# Side-chain substitutions in a minibinder against an AraC family regulator

The surface covered by this 94-residue minibinder centers on an exposed β-strand edge, with a hydrophobic helical patch on one side and an acidic stretch of loops and helix on the other. It belongs to an AraC family transcriptional regulator from Alphaproteobacteria, and the sequence shown may be a single domain of that protein.

Target sequence: MDRMRSIDRSPRVLIVEDELLVAWHLESLIREQSLEVCGLVPDGDGAVEQAADLDVDLVLMDVRLAGRMDGIEAARRIREQRDTPIIFITAHGDQETRAHISQMVPGAPVLAKPISAHRLRDAIASVLR

Starting binder sequence: MVTKEEILKQVKEAYEKAGEELSELQYNFLKKMVDFAFERVGDDGITLKVDEKVIKKYKKKGYSLAVVLKAYDKNGNLVGVFSFLLDKEFIENQ

In silico complex, binder last:
Amino acid sequence: MDRMRSIDRSPRVLIVEDELLVAWHLESLIREQSLEVCGLVPDGDGAVEQAADLDVDLVLMDVRLAGRMDGIEAARRIREQRDTPIIFITAHGDQETRAHISQMVPGAPVLAKPISAHRLRDAIASVLR
Amino acid sequence: MVTKEEILKQVKEAYEKAGEELSELQYNFLKKMVDFAFERVGDDGITLKVDEKVIKKYKKKGYSLAVVLKAYDKNGNLVGVFSFLLDKEFIENQ
Repeated sequence: MDRMRSIDRSPRVLIVEDELLVAWHLESLIREQSLEVCGLVPDGDGAVEQAADLDVDLVLMDVRLAGRMDGIEAARRIREQRDTPIIFITAHGDQETRAHISQMVPGAPVLAKPISAHRLRDAIASVLR
Repeated sequence: MVTKEEILKQVKEAYEKAGEELSELQYNFLKKMVDFAFERVGDDGITLKVDEKVIKKYKKKGYSLAVVLKAYDKNGNLVGVFSFLLDKEFIENQ
């Protein structure tokens, strides 16, 4: 696994979330980790496009999004292009949803809302190491 | 270099051309969205631009405010995207 280097550049995070206050809360938590938020997008099409266009090191992906493409499908498409680390955020972490994520996007951590700083920090460490 | 006031004016004008004046509440959220973006890209040589085409798209879908700001470095490379949507339910609950 290639590890992020902190020499000249903070890791760049794309947040994919259609609810404004949740997106801003996630951004605040990311900044507390000394990471940079390079993008906020509300839908799966935007997530796929910006993960390719922005130099993204980590994606925070809500499972449910505005538009037709959900976060699981968006994450699958992102992984087809690059092995970008993805952490899922979901209001519902039921067994069926987790199984679907595990099948479509293996190895991606899944965090339940509401998001604690501690759990987000641990998940980030697990995927950026 | 584009200022916060120029960005705010561009968004207001795009809504007016689409037949809507922003309410005070919508405008206050617009200011917060613009402040958010400028705080993240206030470094040297970064220029924010409004993507006006998405406003018409999201108005048709019933969102009360839609703003997309793209950030470009001094060489013209896209280095950030900030997309914000407010739906009617969010505004009504404020």

All structures and effects on binding are computed, and none has been tested experimentally. Target residues are always labeled as such; all others belong to the binder.

In the starting model, the binder's third strand pairs with the target edge through backbone hydrogen bonds from V81 and S83, while F36 and F84 cover target W24 and L40. Each candidate is built on and compared with the reference, the best design up to that point.

## Helix 2 and the paired strand

The first candidate is F36L/L86I. F36, in helix 2, lies against target W24, E27 and L40, and L86, in strand 3, grazes target L20. The pair ranks worse and is not retained. I86 now packs against target L20, but L36 reaches only target W24, which suggests that leucine cannot cover the surface spanned by the aromatic ring.

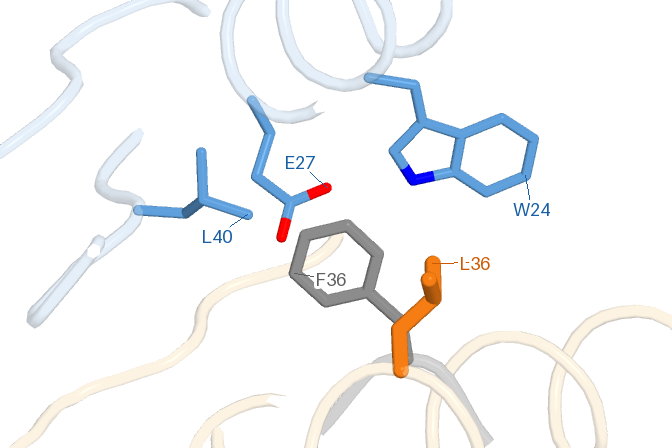
F36L beside target W24, E27 and L40, with the old side chain in gray, the new one in orange and target residues in blue. In every panel, a dashed line is a polar contact in that particular model; a bond that most other predictions lack is treated as absent in the text.

K32R/R40H/G80E alters K32, which rests on target W24; R40, which forms a salt bridge with target E27 close to target R31; and G80, which lightly touches target C38 and L54. The combination is predicted to be strongly deleterious, and no reliable complex is obtained. A short, mostly uncharged histidine may lose the salt bridge, and glutamate may crowd the strand, but these effects cannot be separated.

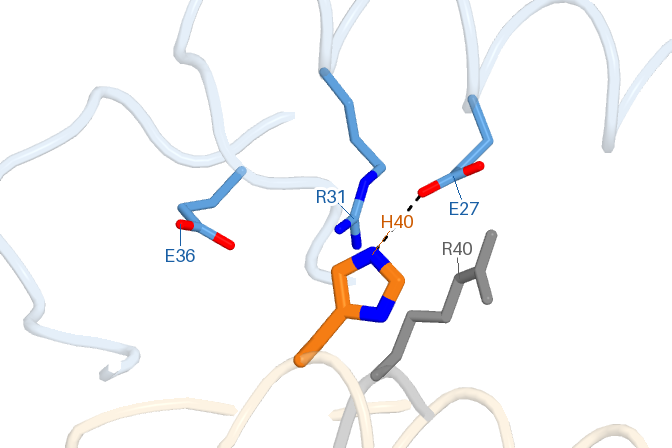
R40H with target E27, R31 and E36.

V81P replaces a valine that contacts target Q50 and makes backbone hydrogen bonds with target C38 and L40. This candidate ranks far worse and cannot be placed on the target with confidence. Proline has no amide hydrogen and restricts the backbone, so it probably breaks the strand pairing.

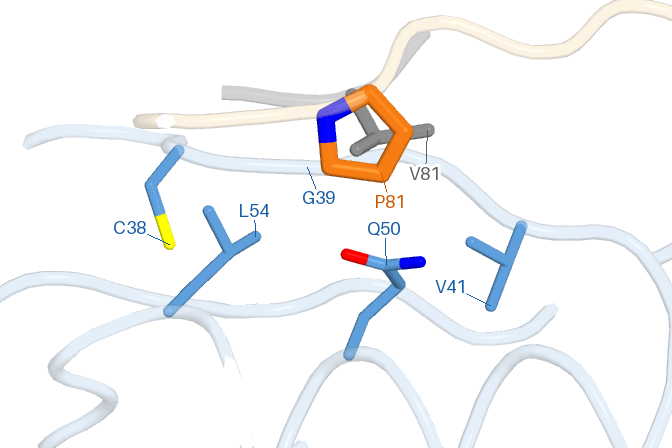
V81P laid onto the earlier design's pose, near target C38, G39, V41, Q50 and L54.

V81Q exchanges the same valine for glutamine. It underperforms severely in silico, leaving the binding mode uncertain. Because glutamine can still make the backbone bonds, the side chain appears to matter too: valine favors strand geometry and is easier to bury than a polar amide.

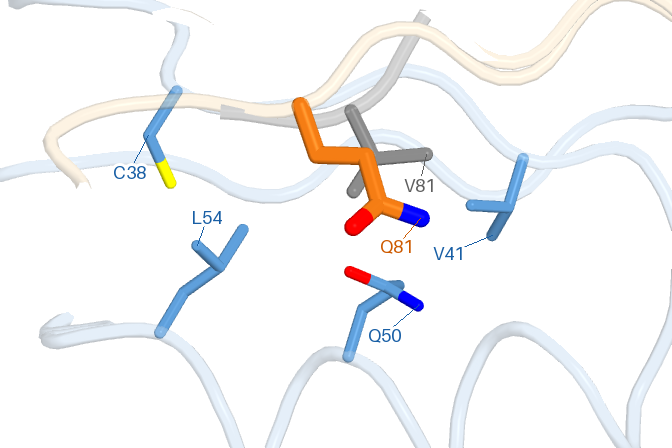
V81Q among target C38, V41, Q50 and L54.

F36L/V81F/S83F changes the ring over target W24, the same valine, and S83, which pairs with target L40 and touches target P42. The predicted effect is very harmful, with no dependable pose. Two large rings may hold the strands apart, although F36L could also contribute.

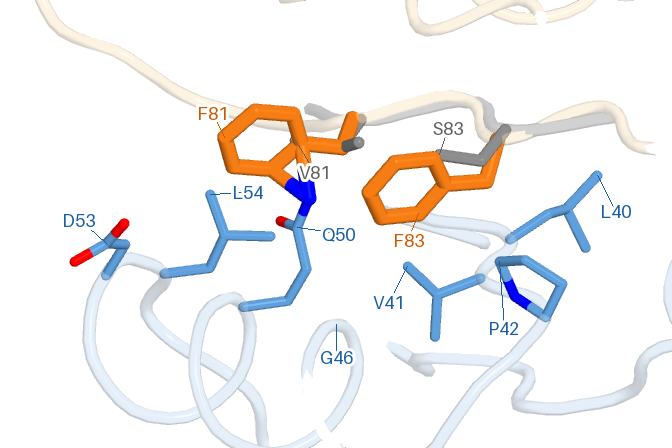
V81F and S83F with target residues including L40, V41, P42, Q50 and L54.

In S23D/V54A/G80A, only G80 starts near the target, skimming target C38 and L54; S23 and V54 make no steady contact. The candidate ranks better and becomes the reference. A80 packs against target C38, and Y58 gains packing on target D43. A methyl group plausibly fills a small gap and steadies the strand, but the other two substitutions may share the credit.

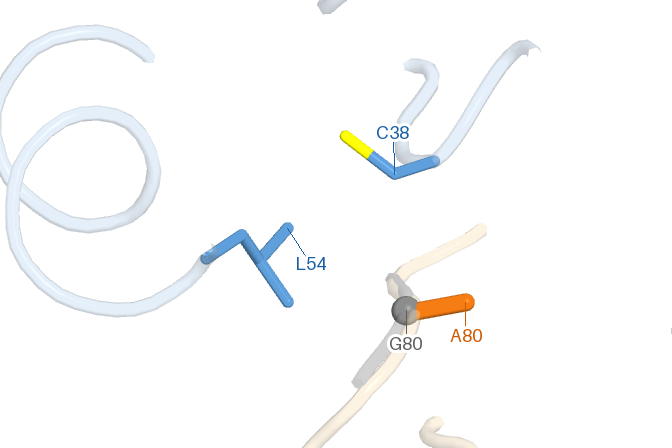
G80A next to target C38 and L54.

## The hydrophobic patch and the end of strand 3

L85Y replaces a leucine in strand 3 that rests on target P42. The substitution is predicted to be deleterious. Y85 hydrogen-bonds to the backbone of target E17 and touches target D18, L20 and P42, while K61 gains a salt bridge with target D43. However, Y58, S83 and F84 lose packing on target D43, P42 and L40, respectively, so accommodating the ring may disturb the neighboring interface.

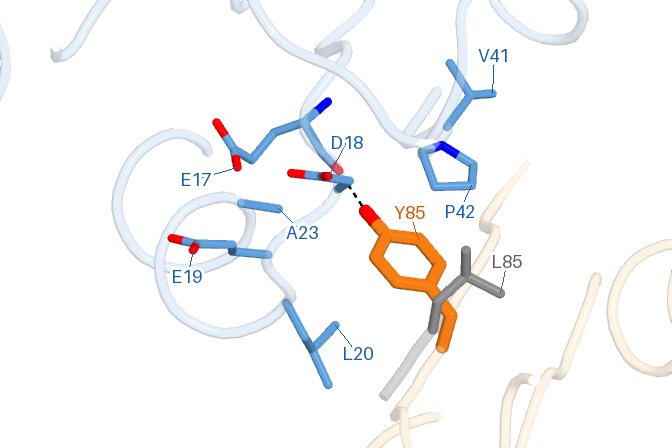
L85Y with target residues including E17, D18, L20 and P42.

F29W/N77K modifies F29, a helix 2 residue that just reaches target L20, and N77, a loop residue without a steady partner. This pair outperforms the reference in silico and is carried forward. W29 spreads over target L20, L21 and W24, and K77 forms a salt bridge with target D55. Wider hydrophobic coverage and charge complementarity are both reasonable explanations, and neither is tested alone.

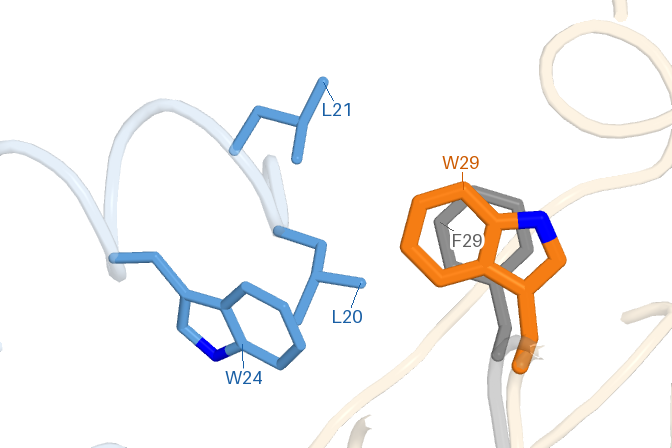
F29W beside target L20, L21 and W24.

F36Y/R40K/A80S alters the ring over target W24, E27 and L40, the salt bridge to target E27, and the methyl group on target C38. It ranks worse, so the reference stands. Y36 adds a hydrogen bond to target E27, K40 keeps the bridge, and S80 bonds to the backbone of target C38, but M33 loses contact with target W24. The new hydrogen bonds may not repay the cost of removing water from the hydroxyl groups.

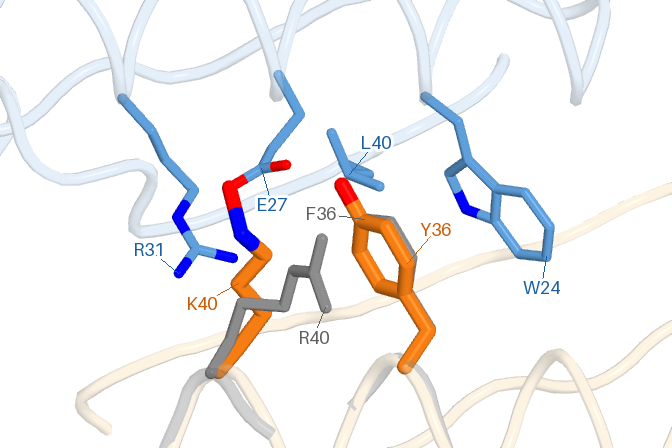
F36Y and R40K with target W24, E27, R31 and L40.

L85M substitutes methionine for the leucine on target P42. It is predicted to be neutral and is not adopted. M85 keeps that contact, as expected of a similarly sized hydrophobic residue. Nearby, Y58 gains and S83 loses packing on target P42, and K61 pairs with target D43.

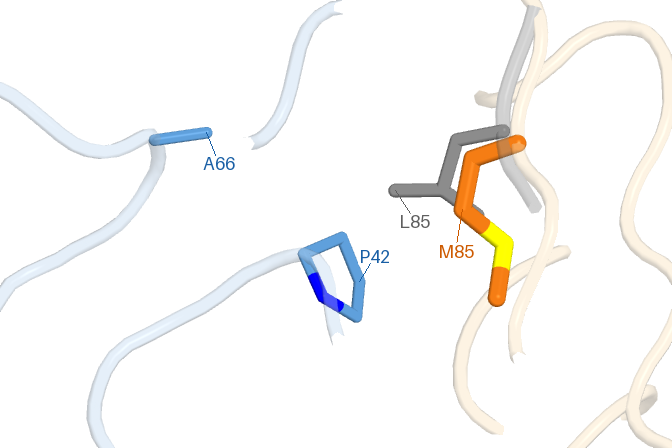
L85M near target P42 and A66.

L85A shortens the same leucine to a methyl group. The change is predicted to be beneficial and enters the reference. A85 hardly reaches target P42 and S83 loses its contact there, but Y58 settles against that proline, and K61 forms salt bridges with target D43 and D45. Taken with tyrosine and methionine, this suggests that less bulk at position 85 lets helix 3 fit more closely.

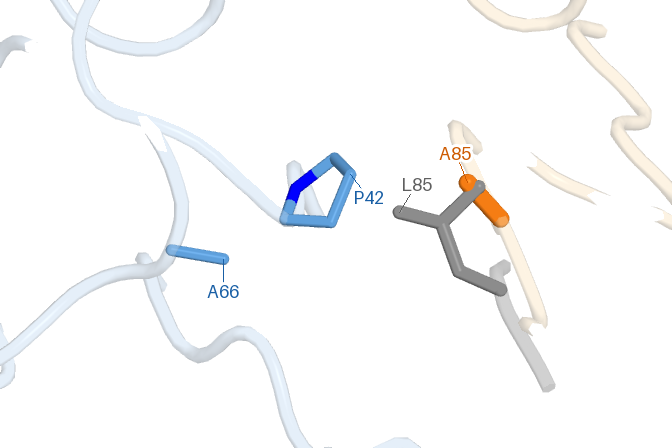
L85A near target P42 and A66.

## The acidic flank, the strand edge and the periphery

K61Y/V81L replaces the lysine bridging target D43 and D45 and the valine that now contacts target Q50 and L54. The candidate ranks about the same, leaving the reference unchanged. L81 preserves the backbone pairing and the contact with target Q50. Y61 hydrogen-bonds to target D45 and touches target G67, while K57 pairs with target D43 and Y63 meets target A66. These contacts may offset the lost salt bridges.

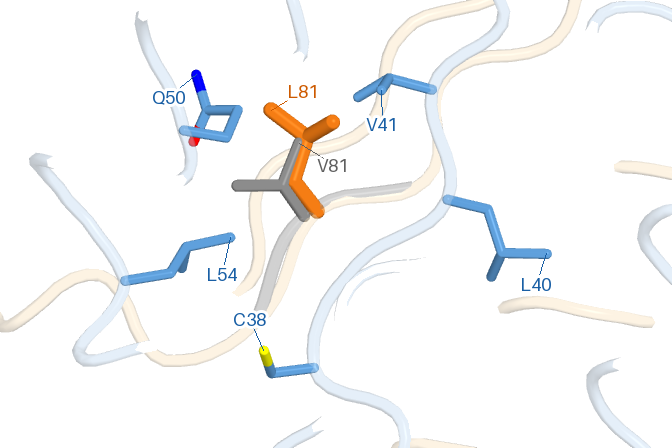
V81L among target C38, L40, V41, Q50 and L54.

R40K/K70E/L78F changes the partner of target E27, a strand 2 lysine at the fringe of target E49 and Q50, and a loop leucine on target L54. It underperforms by a wide margin in silico, and its placement is unresolved. An earlier candidate containing R40K keeps its pose, so suspicion falls more on repulsion between E70 and target E49, or on crowding by F78.

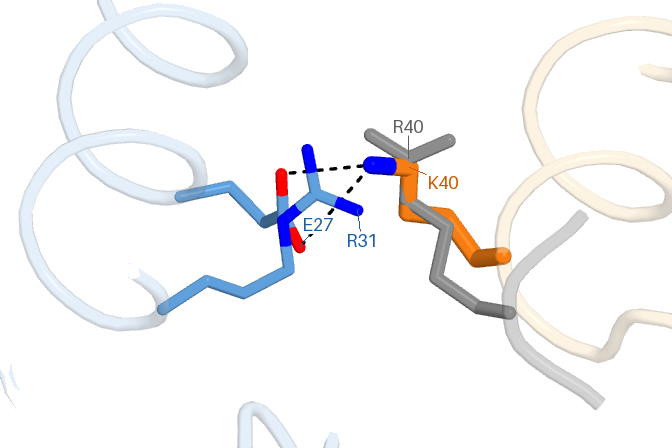
R40K beside target E27 and R31.

K57R/V79T involves K57, which forms a salt bridge with target E49, and V79, whose backbone bonds to target R12. The pair is predicted to be harmless but offers no advantage, and is not kept. Both interactions persist, presumably because arginine conserves the charge and the backbone bond does not require valine.

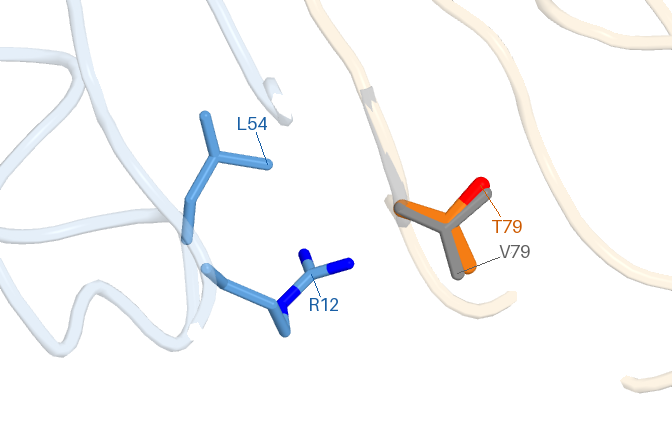
V79T with target R12 and L54.

Q94S alters the C-terminal residue, which brushes target L21. The ranking is essentially unchanged, and glutamine stays. S94 has no steady contact, consistent with a loosely engaged terminus. M33 and F90 lose packing on target W24 and L20, respectively; the contacts do not explain why this carries no apparent cost.

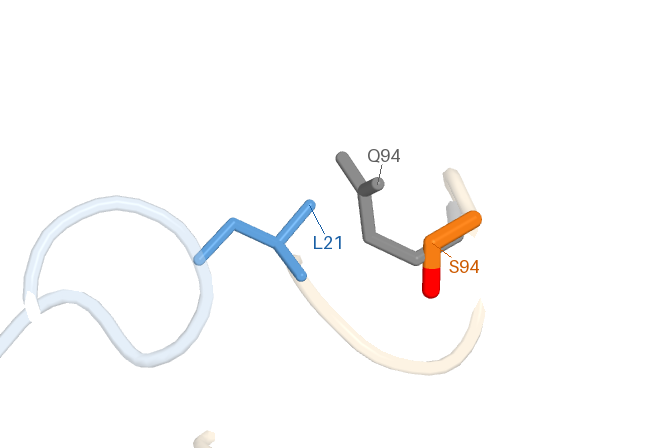
Q94S near target L21.

K61H/V81E/S83Y replaces the lysine that bridges target D43 and D45, together with both strand-pairing residues: V81, on target Q50 and L54, and S83, on target V41. The candidate ranks far worse and yields no trustworthy complex. Likely causes include a buried carboxylate near an acidic surface, excess bulk at position 83 and reduced positive charge, though none is isolated.

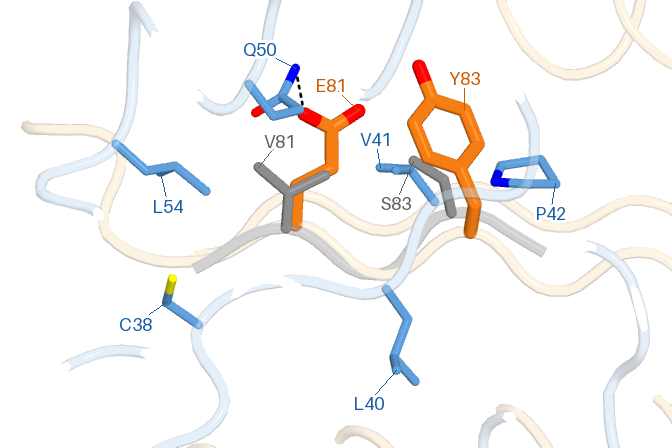
V81E and S83Y with target C38, L40, V41, P42, Q50 and L54.

## The complete interface

The best design is the reference established by L85A. It carries S23D/F29W/V54A/N77K/G80A/L85A and ranks far better than the starting binder, with a confidently predicted interface.

Final binder sequence: MVTKEEILKQVKEAYEKAGEELDELQYNWLKKMVDFAFERVGDDGITLKVDEKAIKKYKKKGYSLAVVLKAYDKNGKLVAVFSFALDKEFIENQ

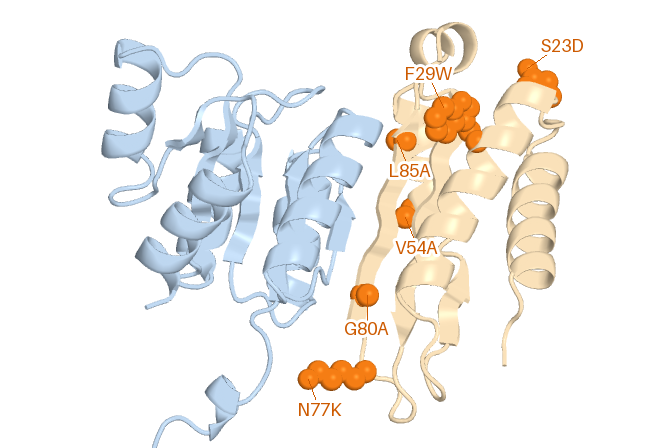
The whole final complex, with the target in pale blue, the binder in pale orange and side chains that differ from the start as orange spheres.

The predictions favor a binder that pairs with target C38 and L40 through the backbone of positions 81 and 83. Position 81 suits an aliphatic side chain, with valine retained and leucine apparently tolerated. Small residues are favored around it: alanine at 85 and, on evidence from combined substitutions only, alanine at 80 and serine at 83.

On one side of this strand, the favored design covers target L20, L21, W24 and L40 with hydrophobic, mostly aromatic residues (W29, M33, F36, F82, F84, L86 and F90) and keeps R40 opposite target E27. On the other, Y58 bonds to target D43, and K57, K61 and K77 complement the acidic flank, although the charge at 61 appears replaceable.

The clearest choices to avoid are proline or glutamine at 81 and tyrosine at 85, each predicted to be harmful alone. Combinations that place large rings at 81 or 83, or glutamate at 70, 80 or 81, are also strongly disfavored. Across these models, added contacts appear useful only when they preserve the strand pairing and most of the packing around it.